# Minibinder variants against an Acinetobacter helix-turn-helix transcriptional regulator

The binder covers a mostly helical surface of this Acinetobacter helix-turn-helix transcriptional regulator, where nonpolar side chains lie among lysines, glutamates and an arginine. It is a 91-residue minibinder that meets the target with its first two helices. All structures and outcomes here are computed, and none has been confirmed by experiment.

Target sequence: MVICKLPILLAERKMRVADLIRGTGINKTTLHKLYNGELTRIDLETIDRICDYLDVQVGDLFVFEKDNKEQSVSK

Starting binder: NGYSQEYLDFLQEARVEVQAIRNVLPHATKAEAFRMVTYIDDQRKSLSRDAEYLFERDGISGRERERVRRFIRESYAELRRAYRRRALANQ

Computed backbone of the complex, before any changes:
Amino acid sequence: MVICKLPILLAERKMRVADLIRGTGINKTTLHKLYNGELTRIDLETIDRICDYLDVQVGDLFVFEKDNKEQSVSK
Amino acid sequence: NGYSQEYLDFLQEARVEVQAIRNVLPHATKAEAFRMVTYIDDQRKSLSRDAEYLFERDGISGRERERVRRFIRESYAELRRAYRRRALANQ
């Protein structure tokens, strides 16, 4: 599952989500859904704007956590 | 009906912020959780300042002010305890 860590990144910068909306110009509904973990699609441009504004990498914003059922076949 | 759109938006944003901070807790590292304890206090203060501004601007009733103050105080107290427990977990 892809997890968005935006709440932690904003916390570290003493920012509210409203500050990010104002600073990036990204649609308020999109950022609220992303912030709350409800967004299912995101444009690369939106990721660019967030990472540029916060001075972070994509890997700081999103992490992948495997579901606890993985029985992978080695490839 | 009797509330400005900005006040209604504030109330919804407050709920969203509390929920998002709660939802990320299982994914926070111990170090992140430790830092979050301080942020949760800063967030609560910022939210409270915004609420008090809107209360005065919009002439919000004393009963409604008390309801919102209680929501902020209680929600953030629980978040702080939860993050502190994660930060102090023996792992």
């Amino acid at each position: 599952m892809v997890i968005c860590k935006l709440p932690i990144l904003l916390a570290e910068r003493k920012m509210r989500v409203a500050d990010l909306i104002r600073g990036t110009g990204i649609n308020k509904t999109t950022l609220h859904k992303l912030y709350n973990g409800e967004l299912t699609r995101i444009d690369l441009e939106t990721i660019d704007r967030i990472c540029d504004y916060l001075d972070v990498q994509v890997g700081d914003l999103f992490v992948f956590e495997k579901d606890n059922k993985e029985q992978s076949v080695s490839k | 009906n009797g509330y400005s759109q900005e006040y209604l938006d504030f109330l919804q944003e407050a709920r969203v912020e509390v929920q998002a901070i709660r939802n990320v807790l299982p994914h926070a590292t111990k170090a992140e959780a430790f830092r979050m304890v301080t942020y949760i206090d800063d967030q609560r203060k910022s939210l409270s300042r915004d609420a008090e501004y809107l209360f005065e601007r919009d002439g919000i009733s004393g009963r409604e002010r008390e309801r919102v103050r209680r929501f902020i105080r209680e929600s953030y107290a629980e978040l702080r305890r939860a993050y502190r427990r994660r930060a102090l977990a023996n792992q």

1. The first candidate is E13D/Y39L. E13, on helix 1, only grazes target V17, A18 and H32; Y39, on helix 2, lies against target A11 and K14 and hydrogen-bonds to the M15 backbone. The variant is predicted to be a far better binder and becomes the working design. D13 forms a salt bridge with target K28 and a hydrogen bond with H32, while L39 settles against target A11 and E12. Both smaller side chains may fit better, but their contributions cannot be separated.

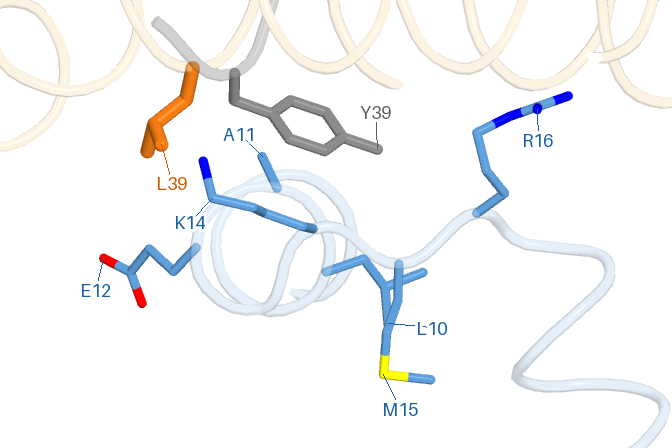
Y39L beside target A11, E12, K14 and M15, with the old side chain gray, the new one orange and target residues blue. In every panel, a dashed line is a polar contact in that particular model; the text counts only contacts that most of the models share.

2. In E17D/H27K/L47V, E17 starts against target R16, V17 and Y35, H27 against target I3, K5 and E65, and L47 against target R16. With these mutations, the binder appears in the model to outbind the working design, and all three are kept. D17 adds a hydrogen bond to target Y35, K27 pairs with target E65, and V47 still touches target R16. The new polar contacts may help, though no mutation is isolated.

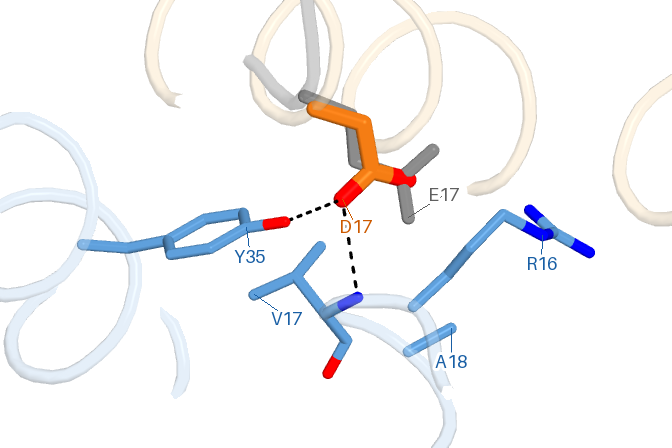
E17D beside target R16, V17, A18 and Y35.

3. A20G/K27H alters A20, which sits against target P7, Y35 and N36, and K27, the partner of target E65. With both included, the binder is expected to outbind the working design, which it replaces. G20 keeps only the backbone hydrogen bond to target N36, H27 again hydrogen-bonds to target E65, and binder D13 and V24 gain contacts. Losing the methyl group may let helix 1 sit closer, although the histidine could also contribute.

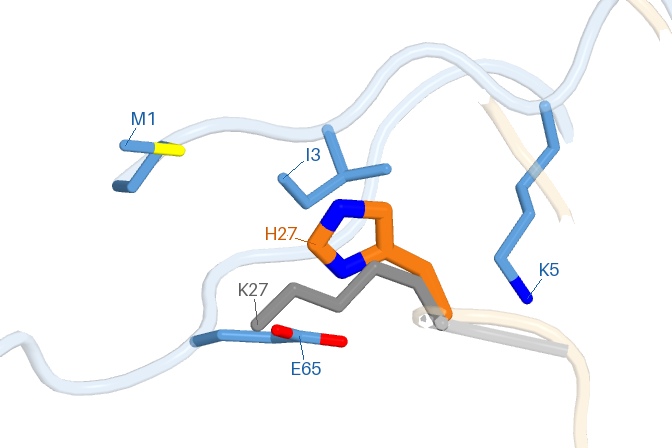
K27H beside target I3, K5 and E65.

4. Q19L/M36Y/V47Y changes Q19 at target N36, M36 at target I8 and A11, and V47 at target R16. Predicted binding deteriorates sharply, so the mutations are dropped. L19 and Y47 keep their partners, but Y36 loses target A11, and binder D13 and D17 lose bonds to target H32 and R16. The bulky rings may push the binder out of position.

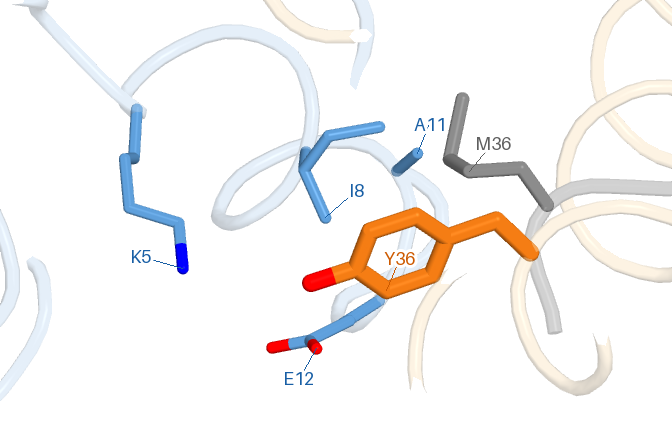
M36Y beside target K5, I8, A11 and E12.

5. F10A/M36Q replaces F10, which brushes target R16, and M36, which covers target I8 and A11. The binder is expected to bind less tightly, and the working design stands. A10 has no lasting contact, and Q36 only skims the methionine's patch. A polar amide probably suits this nonpolar spot poorly, though losing the phenylalanine may matter too.

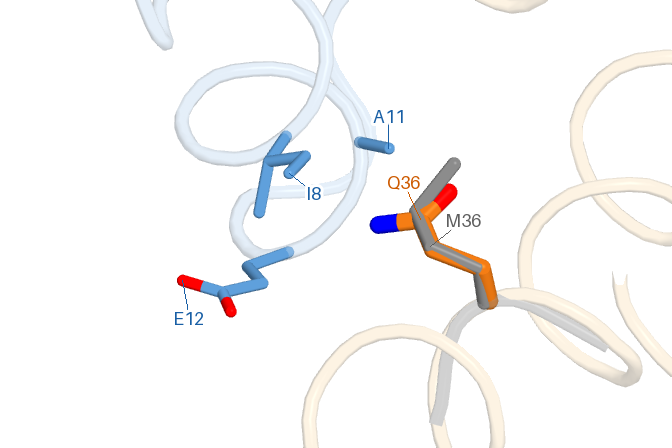
M36Q beside target I8, A11 and E12.

6. D9E/N23Y involves D9, salt-bridged to target K28, and N23, hydrogen-bonded to the target N36 backbone. The variant is predicted to be about as good a binder as the working design and is not kept. E9 hardly reaches target K28, while Y23 lies against target C4, N36 and G37 and bonds to the C4 backbone. Gains and losses may cancel.

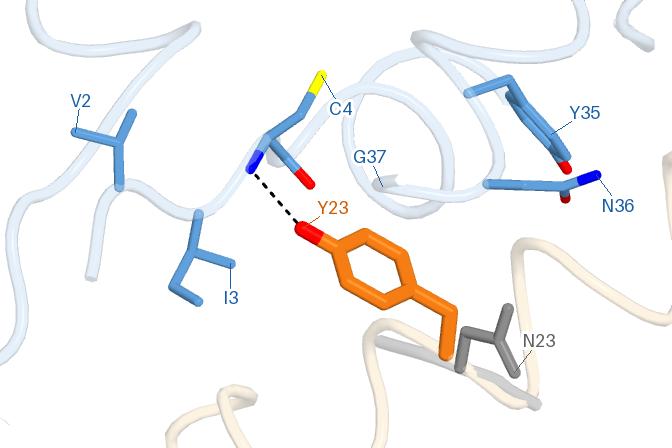
N23Y beside target C4, N36 and G37.

7. In D17E/F34S/F71Y, only D17 has steady target contacts, including a salt bridge to R16 and a bond to the V17 backbone. The modelled binder appears to match the working design, which stays. E17 preserves both interactions, while S34 and Y71 remain off the target. Either acid seems to serve at position 17.

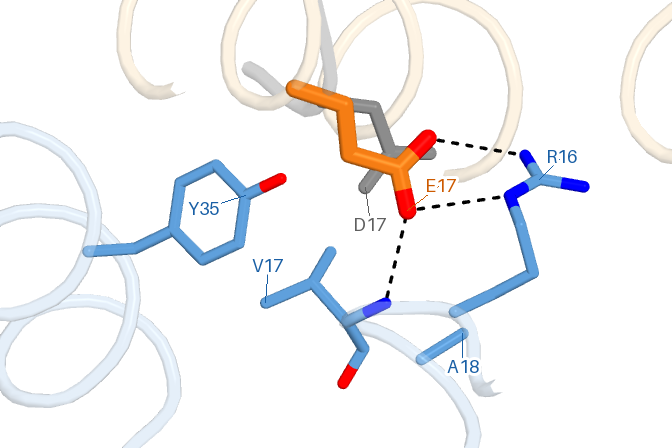
D17E beside target R16, V17, A18 and Y35.

8. Q12Y/Q43M exchanges two glutamines: Q12 bonds to target K28 and touches H32, while Q43 touches target A11 and bonds to the M15 backbone. Predicted binding tracks the working design closely, and neither mutation is adopted. Y12 rests on target H32, and M43 on target A11 and R16. Packing may compensate for the lost hydrogen bonds.

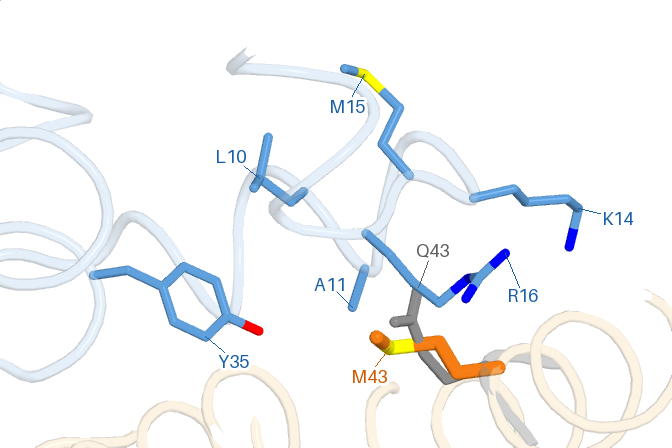
Q43M beside target A11, M15 and R16.

9. D17E/D50E lengthens the two acids that pair with target R16. Computed binding holds steady, leaving the working design in place. Both glutamates keep their salt bridges, suggesting that charge matters more than exact reach around this flexible arginine.

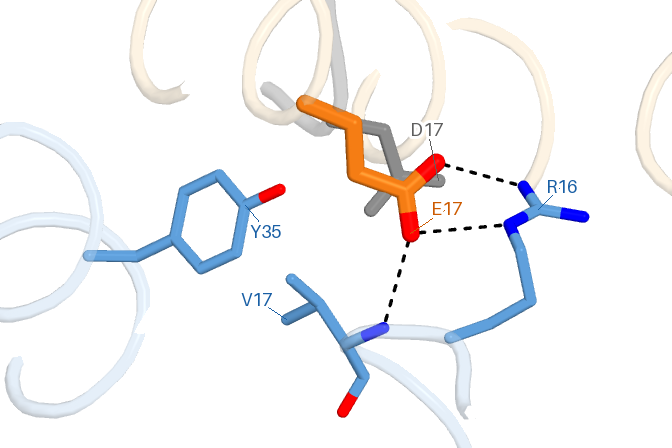
D17E beside target R16, V17 and Y35.

10. V16Y/D17W/E32Q changes V16, nestled against target V17, H32 and Y35, along with D17 and E32, paired with target R16 and K5 respectively. The binder is expected to bind much less tightly and is set aside. Y16 retains only target H32, and both salt bridges go, although Q32 still hydrogen-bonds to target K5. Crowding on helix 1 and loss of charge are both plausible causes.

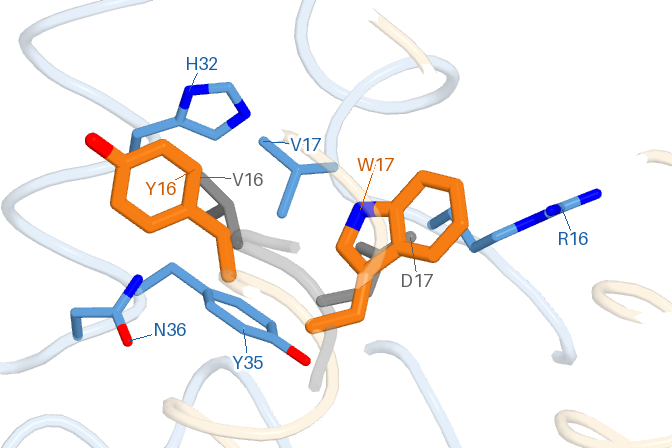
D17W and V16Y beside target R16, V17, H32 and Y35.

11. Q19Y/R35S replaces Q19, against target N36, and R35, salt-bridged to target E12. The variant is predicted to bind about as well as the working design, which is retained. Y19 makes only glancing contact with target N36, and S35 has no steady partner. Neither original contact seems essential.

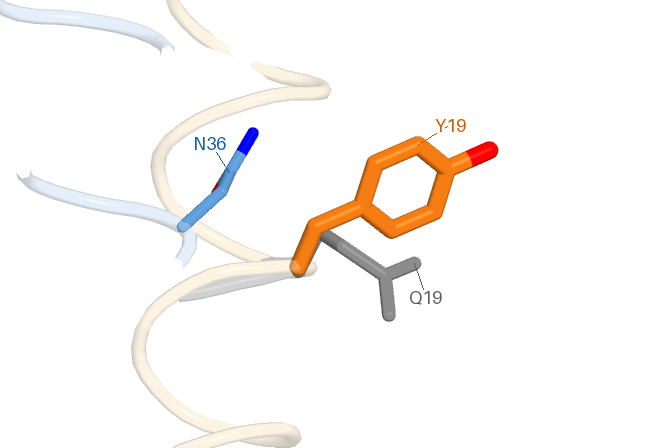
Q19Y beside target N36.

12. R35K/D42N again changes the partner of target E12, together with D42, which now only brushes target K14. In the model, the binder appears to match the working design, so nothing is carried forward. K35 keeps the salt bridge and N42 stays marginal, which probably explains the similar result.

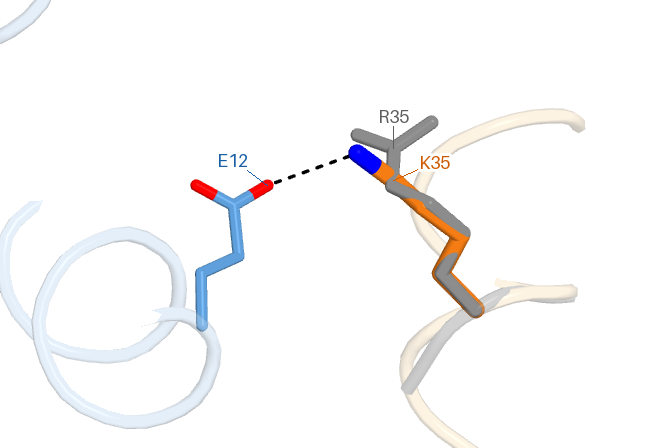
R35K beside target E12.

13. D17F/E32F/L39R replaces the acids facing target R16 and K5 and the leucine over target A11 and E12. With these included, the binder is predicted to fall far short of the working design and is discarded. No reliable bound arrangement emerges, so contacts cannot explain the result. Removing two acids and adding an arginine may be unfavorable near the target's basic residues.

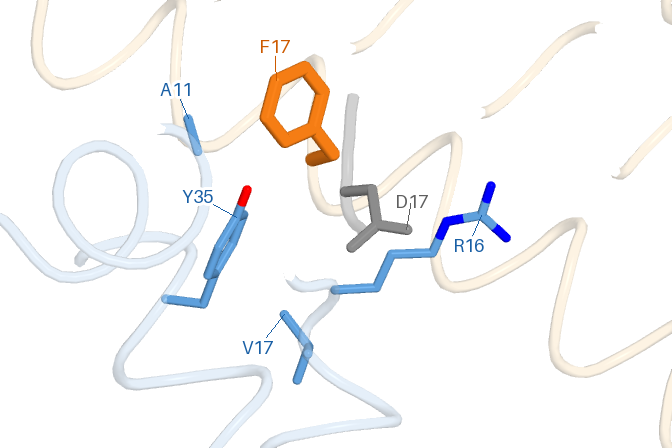
D17F with target A11, R16, V17 and Y35.

14. G20Q/R35K changes G20, whose backbone bonds to target N36, and R35, paired with target E12. Predicted binding deteriorates greatly, and the working design stands. K35 keeps its bridge, while Q20 presses against target P7, V17 and Y35, and binder D9, Q12 and D13 lose contacts. Since R35K is tolerated in candidate 12, the glutamine is the likely cause, perhaps by wedging helix 1 away.

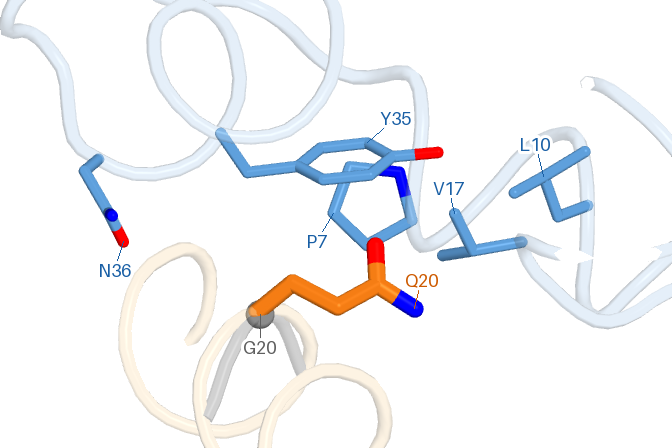
G20Q beside target P7, V17, Y35 and N36.

15. H27Y/E32K/L39K alters H27 at target I3, K5 and E65, E32 at target K5 and I8, and L39 at target A11 and E12. The binder is expected to bind far less tightly and is not kept. Y27 loses the histidine's hydrogen bonds, and K39 keeps the leucine's neighbors. K32 pairs with target E12 instead of K5, while binder R35 loses its bridge. The added positive charge may disrupt the pairing along helix 2, though the tyrosine could share the blame.

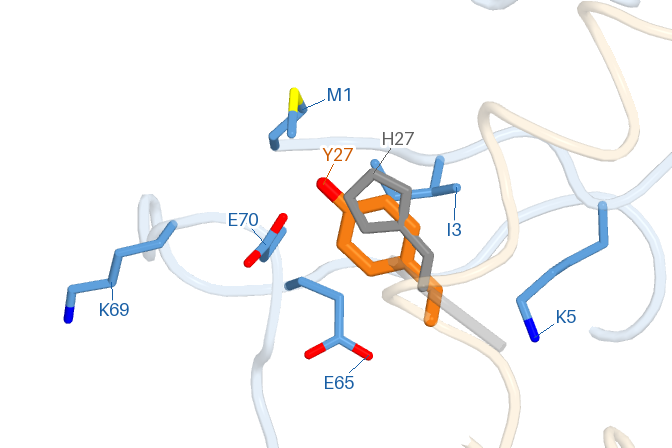
H27Y beside target I3, K5 and E65.

16. V24L/E32Q/L39A changes V24, seated on target K5, P7 and I8, plus E32, paired with target K5, and L39, over target A11 and E12. The variant is predicted to be a worse binder and is dropped. L24 keeps the same partners, Q32 trades the salt bridge for a hydrogen bond, and A39 reaches only target A11. Weaker charge pairing and thinner packing could each contribute.

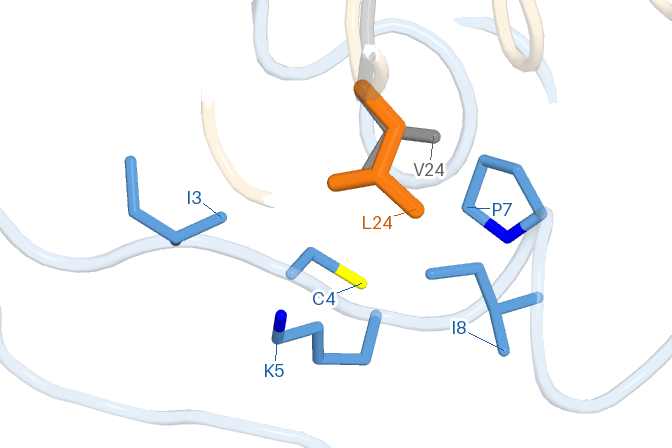
V24L beside target K5, P7 and I8.

17. D13N/Q43K alters D13, bonded to target K28 and H32, and Q43, at target A11 and M15. With both in place, the modelled binder appears to underperform the working design, which stays. N13 keeps the bond to target H32 but loses the salt bridge, while K43 keeps the glutamine's contacts and also meets target R16. That arginine loses its bridge to binder D17, but this also happens in neutral candidates. The missing acid or the new positive charge beside the arginine may be responsible.

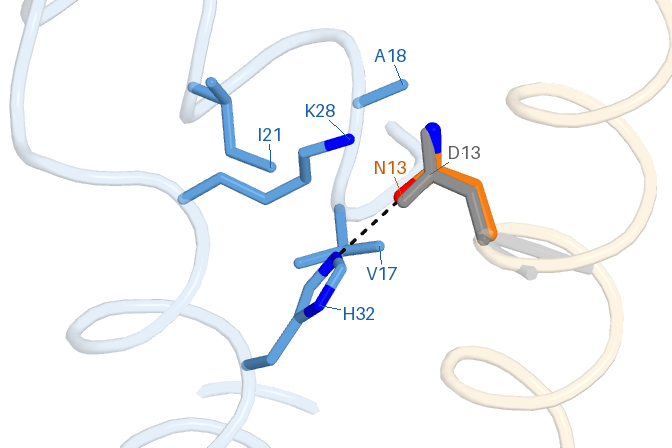
D13N beside target V17, A18, K28 and H32.

The best design overall is candidate 3, which carries E13D/E17D/A20G/Y39L/L47V relative to the start and is predicted to bind far better than it.

Final binder: NGYSQEYLDFLQDARVDVQGIRNVLPHATKAEAFRMVTLIDDQRKSVSRDAEYLFERDGISGRERERVRRFIRESYAELRRAYRRRALANQ

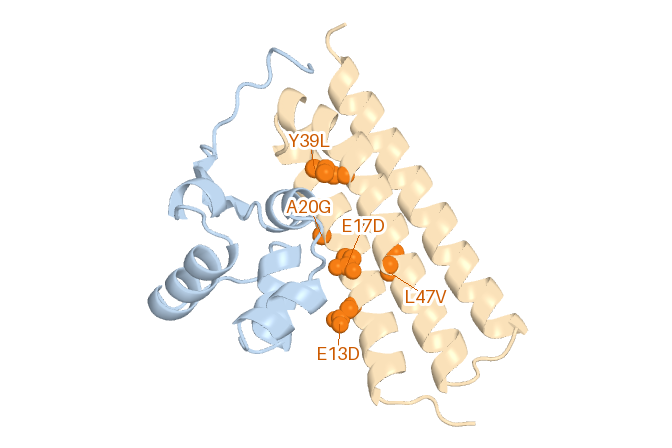
The final complex, with the target pale blue, the binder pale orange and side chains that differ from the start as orange spheres.

The predictions favor acids facing the target's basic residues: binder D13 at target K28, E32 at target K5, and either aspartate or glutamate at binder positions 17 and 50 around target R16. They also favor moderately sized nonpolar side chains, with binder V16 against target V17, H32 and Y35, and binder V24, M36 and L39 across target P7, I8 and A11. Binder position 20 appears to need a very small residue, and histidine at 27 offers both packing and hydrogen bonding by the target's strands. Binder positions 12, 19, 23, 35 and 42 look more forgiving.

The changes to avoid, by these predictions, are a long side chain at binder position 20, aromatic rings at 16, 17 or 36, a polar residue at 36, loss of the acid at 13 or 32, and positive charge at 39. Each of these appears alongside other mutations, so the individual preferences remain inferences.